Variants of a nanobody against an SH3b domain-containing protein

The target is an SH3b domain-containing protein from Aurantimonadaceae.

Target sequence: MIRSLILCAATLAALATPATAAEVCGLDPNGDNYLAVREGPGSRFPELTRLGPSTYVDIIDVNASSTWFRVVAEGEPTGWVSARYTCR

Starting nanobody, numbered sequentially rather than by an antibody scheme: QVQLVESGGGMVQPGGSLRLSCAASGFTFSEYDFSWVRRAPGKGPEWVSSIILRLGIILYADSVKGRFTISRDNAKNTLYLQMNSLKPEDTALYYCAKHDIYSEENDVDWGQGTQVTVSS

Every structure here is a computational prediction, and every outcome is calculated from the modelled interface rather than measured.

What does p.Ser50Leu, in the nanobody's CDR2, do to the starting design? Predicted affinity falls. The small serine lies against target Val62 and Ser66, and with leucine the binder cannot be placed reliably. A branched, nonpolar side chain may be too bulky here.

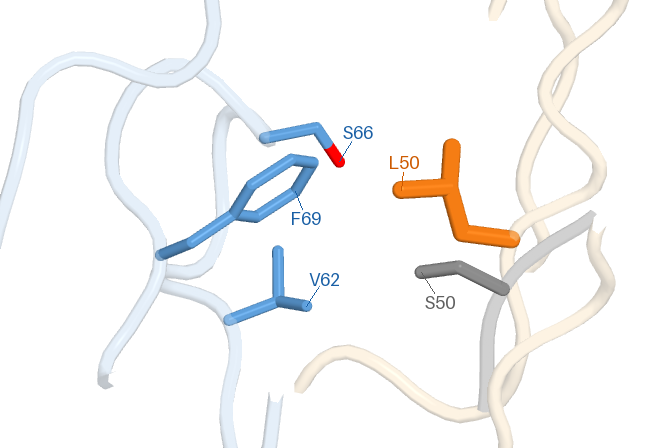
The p.Ser50Leu site, with the old side chain gray, the new one orange, and target Val62, Ser66 and Phe69 blue. Dashes in these pictures mark polar contacts in a single prediction; the text goes by what most predictions agree on, which may be fewer bonds.

How does p.Ile58Thr/p.Leu59Gly/p.Tyr102Trp compare with the parent, the best design so far? It ranks far lower, with no dependable pose. Glycine removes the side chain that rests on target Thr20 and Ile59, a plausible cost, although the smaller residue at 58 or the larger ring in CDR3 could also matter.

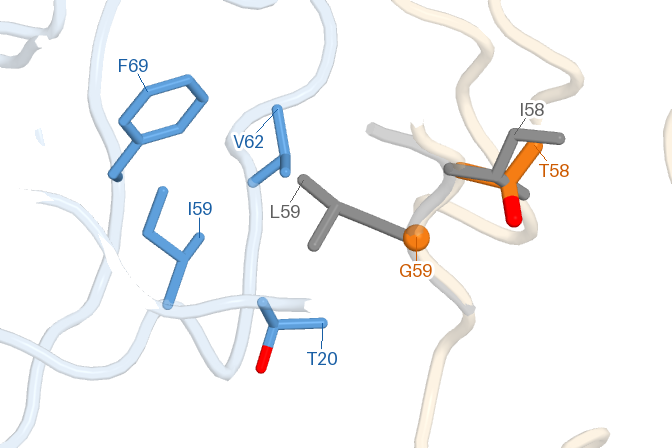
Mutations p.Ile58Thr/p.Leu59Gly, laid onto the parent's pose near target Thr20 and Ile59.

What about p.Arg54Gln/p.Ile57Trp/p.Leu59Tyr, all in CDR2? Predicted affinity falls sharply, and the pose is uncertain. In the parent, Arg54 hydrogen-bonds to target Ala83 and Thr86, while Ile57 leans on target Arg88. Glutamine has less reach and the rings need more room, but their effects cannot be separated.

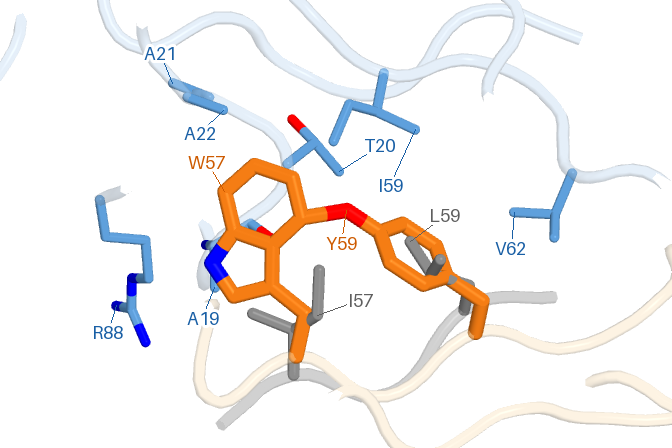
Mutations p.Ile57Trp/p.Leu59Tyr beside target Thr20, Ile59 and Arg88.

Where does p.Arg54Glu/p.Asn106Asp rank? Far lower, again without a reliable pose. Glutamate cannot donate the hydrogen bonds that arginine gives the target backbone, and both mutations make the binder more negative. Binder Asn106 only grazes target Thr67, so position 54 seems the likelier cause.

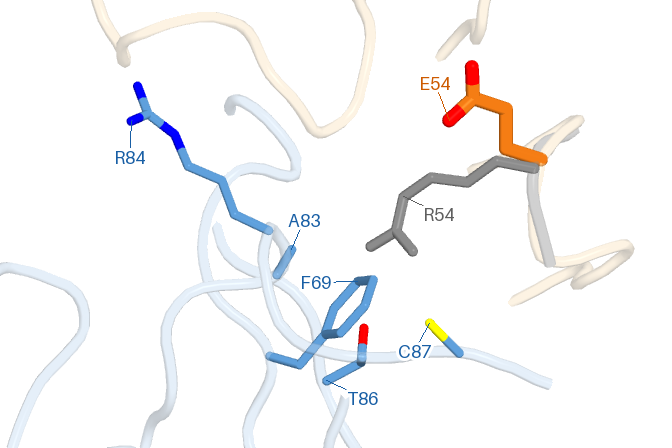
Mutation p.Arg54Glu near target Ala83, Arg84 and Thr86.

What follows from p.Leu53Val/p.Glu105Asp? Predicted affinity rises greatly, and this design becomes the parent. Neither position, one in CDR2 and one in CDR3, holds a steady contact before or after, but binder Asn106 now settles against target Thr67. The shorter side chains may help the loops seat themselves, though neither can be credited alone.

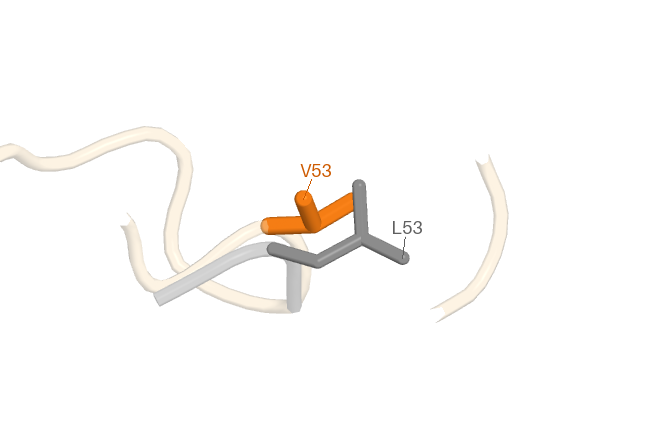
Mutation p.Leu53Val, with no target residue close enough to draw.

How does this parent respond to p.Ile58Val? The design ranks lower. Both side chains only brush target Thr20, and binder Ile101 even gains a backbone hydrogen bond with target Arg84. The contacts do not explain the loss.

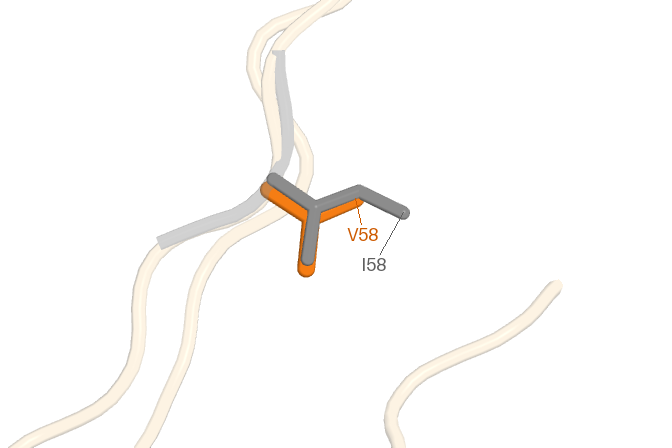
Mutation p.Ile58Val, with no target residue in drawing range.

What happens with p.Asn106Gly in CDR3? Predicted affinity falls steeply. Asparagine's packing against target Thr67 gives way to a faint touch on target Ser65, and the pose shifts. Binder His99 loses its hydrogen bond to target Ser66, and framework Pro45 leaves target Ala64, although binder Arg54 regains bonds to the target backbone. Glycine may leave the loop too flexible to hold its position.

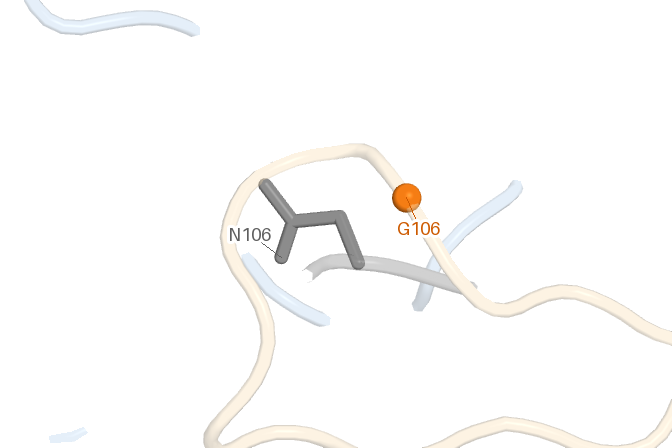
Mutation p.Asn106Gly, with the parent laid onto the new pose and no target residue near enough to draw.

And p.Tyr102His, in the same loop? It ranks far lower. In this parent, tyrosine lies against target Arg84 and hydrogen-bonds to the backbone of target Thr86. Histidine loses that bond and hardly reaches the arginine, while binder Ile101 comes away from target Phe69 and Ala83. The smaller ring is probably too short to do both of tyrosine's jobs.

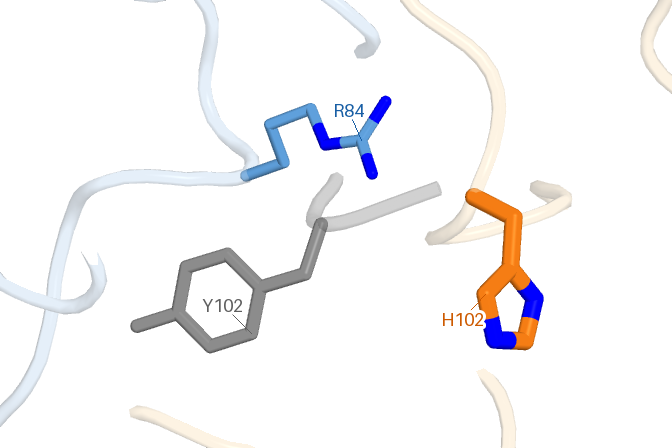
Mutation p.Tyr102His beside target Arg84, with the parent laid onto the new pose.

What is the effect of p.Ile57Gln/p.Ile58Leu/p.Leu59Glu? There is a large fall in predicted affinity, and no trustworthy pose emerges. The parent's Ile57 meets target Arg88, and its Leu59 covers target Thr20 and Ile59. Polar and charged groups are costly to strip of water, so they probably suit this patch poorly, though no mutation is tested alone.

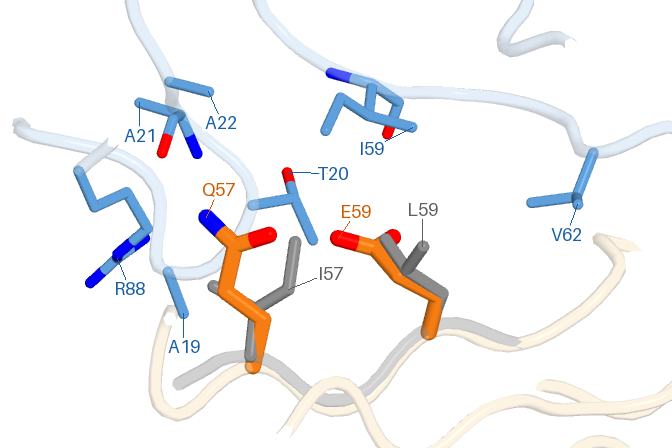
Mutations p.Ile57Gln/p.Leu59Glu, laid onto the parent's pose near target Thr20, Ile59 and Arg88.

How does p.Val53Ile/p.Leu55Arg/p.Glu104Asp fare? It ranks far lower, and its placement is uncertain. Binder Leu55 nestles among target Phe69, Cys87 and Arg88, where arginine would bring one positive charge beside another. That is a plausible cause, but the design also alters position 53 and shortens Glu104, the parent's salt-bridge partner for target Arg84.

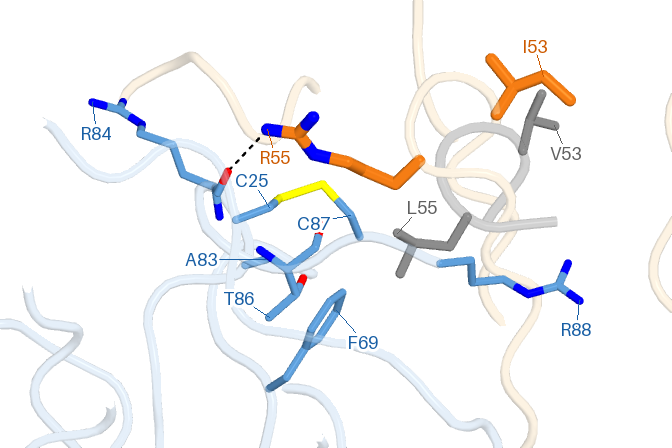
Mutations p.Val53Ile/p.Leu55Arg with target Phe69, Cys87 and Arg88.

What does p.Asn106Asp/p.Asp107Asn/p.Val108Thr do? Predicted affinity falls a long way. Binder position 106 trades packing against target Thr67 for a hydrogen bond to target Ser65, which Thr108 touches more lightly than valine does. Binder Tyr102 also loses its packing with target Arg84, suggesting that together these mutations disturb CDR3 more widely.

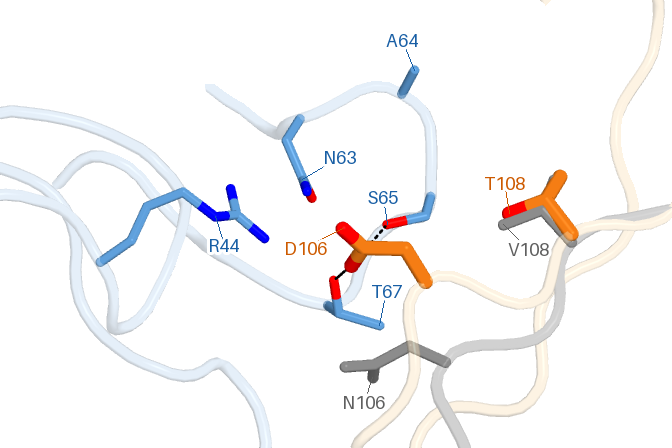
Mutations p.Asn106Asp/p.Val108Thr near target Ala64, Ser65 and Thr67, with the parent laid onto the new pose.

Where does p.Ile57Phe leave the design? Far lower in the ranking. The ring keeps the contact with target Arg88 and adds target Ala22, Ile59, Phe69 and Cys87. However, the pose shifts, and binder Leu55 loses its contact with target Cys87 and its backbone hydrogen bond to target Arg88. The ring seems to win its contacts at its neighbours' expense.

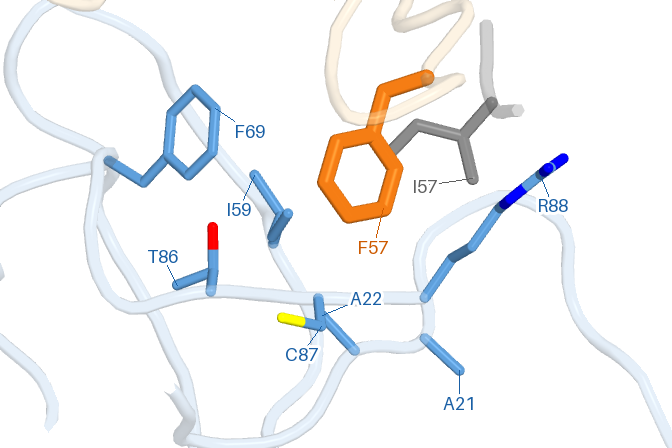
Mutation p.Ile57Phe among target Ala22, Ile59, Phe69, Cys87 and Arg88.

What comes of p.His99Phe in CDR3? Predicted affinity rises, and the mutation is carried forward. Histidine both touches and hydrogen-bonds to target Ser66, whereas phenylalanine keeps only the packing, and binder Ile101 loses contact with target Phe69. A nonpolar ring may be easier to bury here, enough to outweigh those losses.

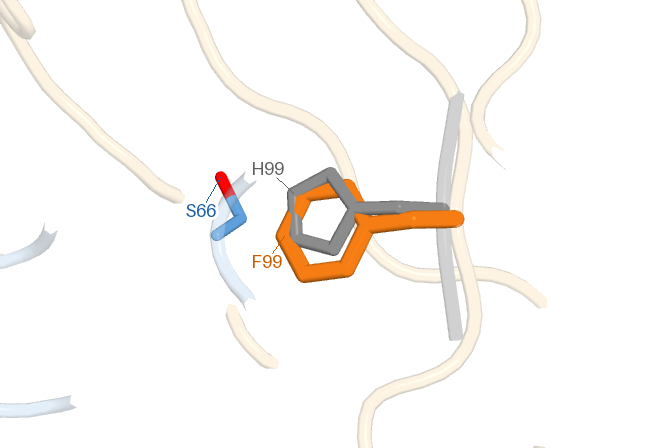
Mutation p.His99Phe beside target Ser66.

How does p.Glu104Asp/p.Asn106Asp compare with this new parent? It ranks lower. Binder Asp104 turns a glancing contact with target Arg84 into a salt bridge, while Asp106 lets go of target Thr67, which binder Asp105 now hydrogen-bonds. Lost packing or crowded negative charge in CDR3 may offset the new bonds, but the contacts do not settle it.

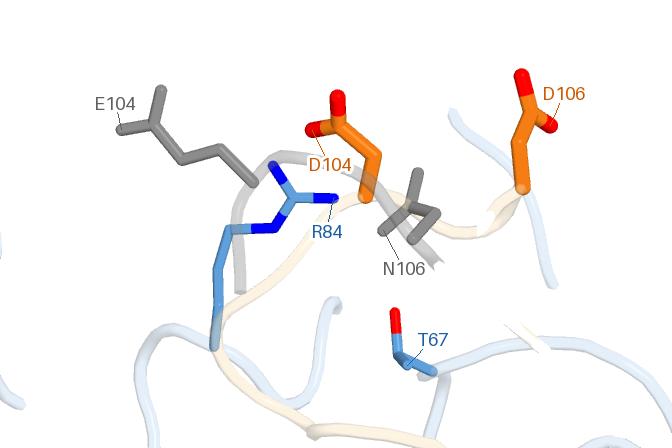
Mutations p.Glu104Asp/p.Asn106Asp with target Thr67 and Arg84.

What about p.Tyr102Ile/p.Asn106His? Predicted affinity falls sharply. Histidine preserves the packing against target Thr67, but isoleucine only skims target Arg84 and has no hydroxyl to offer the backbone of target Thr86. This resembles the earlier histidine at binder position 102, making the missing tyrosine the likelier cause.

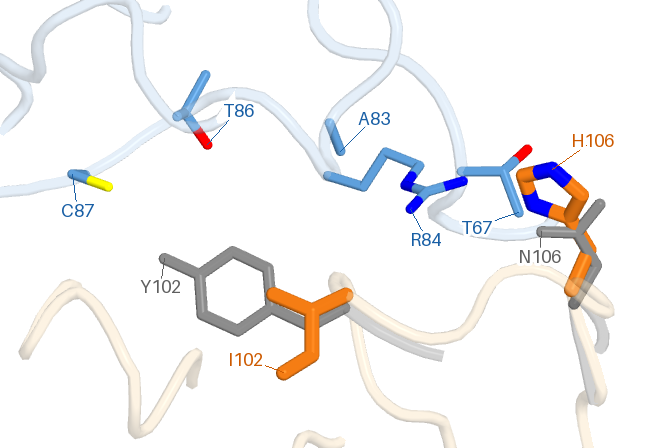
Mutations p.Tyr102Ile/p.Asn106His near target Thr67, Arg84 and Thr86.

What does p.Ile52Phe do in CDR2? Predicted affinity is essentially unchanged, so the parent stays. The ring meets target Phe69 more fully than isoleucine does, and binder Ser50 gains a hydrogen bond to target Ser66. Framework Trp47, however, parts from target Asp61, and the gains and loss may cancel.

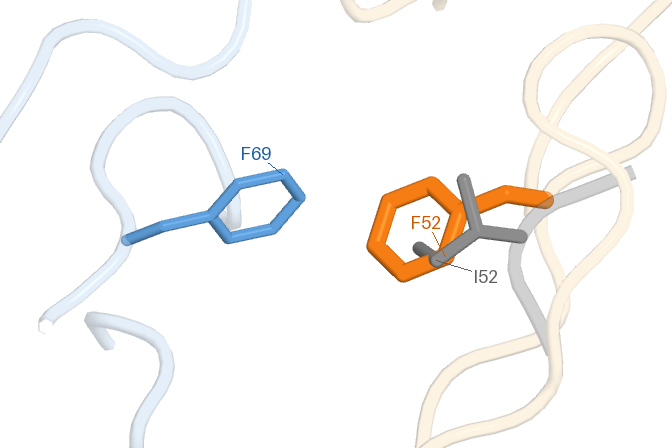
Mutation p.Ile52Phe beside target Phe69.

And how does p.Phe34Met/p.Ile52Phe/p.Asn106Asp rank? Higher, and it becomes the parent. Binder Phe52 lies against target Ser66 and Phe69, Met34 in CDR1 has no steady target contact, and Asp106 only grazes target Thr67. Target Ser66 exchanges binder Ser35 for Ser50 as a hydrogen-bond partner. Since Phe52 alone is neutral, the gain appears to need at least one companion mutation, but the contacts do not say which.

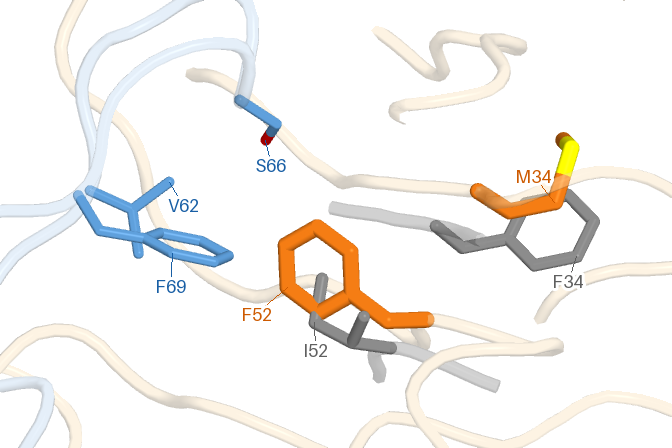
Mutations p.Phe34Met/p.Ile52Phe with target Val62, Ser66 and Phe69.

This design is the best overall, ranking far higher than the start, with a confidently predicted interface. It carries p.Phe34Met/p.Ile52Phe/p.Leu53Val/p.His99Phe/p.Glu105Asp/p.Asn106Asp.

Final sequence: QVQLVESGGGMVQPGGSLRLSCAASGFTFSEYDMSWVRRAPGKGPEWVSSIFVRLGIILYADSVKGRFTISRDNAKNTLYLQMNSLKPEDTALYYCAKFDIYSEDDDVDWGQGTQVTVSS

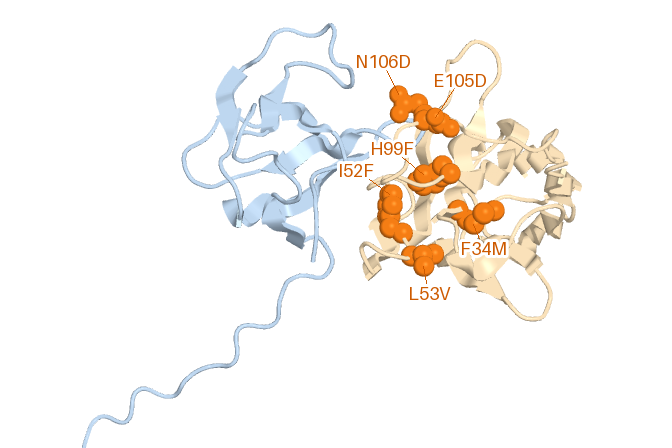
The whole final complex, with the target pale blue, the binder pale orange, and side chains that differ from the start as orange spheres.

What, then, does this target want from a binder? In CDR2, the predictions favor medium-sized aliphatic side chains: Leu55 against target Phe69, Cys87 and Arg88, Ile57 against target Ala19, Thr20 and Arg88, and Leu59 against target Thr20 and Ile59. Around target Ser66 they favor a small Ser50 and a nonpolar Phe99, with room for a ring at binder position 52. Framework Pro45 and Trp47 extend the interface over target Ala64 and Val62.

In CDR3, they favor Tyr102, which spans target Arg84 and the Thr86 backbone, supported by backbone hydrogen bonds from binder Ser103 and Glu104 to that arginine. Binder Val53 and Asp105 are favored as a pair, apparently for indirect reasons, while aspartate at 106 appears in both higher- and lower-ranked combinations.

The predictions disfavor leucine at binder position 50, phenylalanine at 57, valine at 58, histidine at 102 and glycine at 106. On the weaker evidence of combined mutations, they also disfavor polar or charged replacements at 55, 57 and 59, and the loss of binder Arg54. An added contact is worth judging by what it displaces elsewhere in the modelled interface.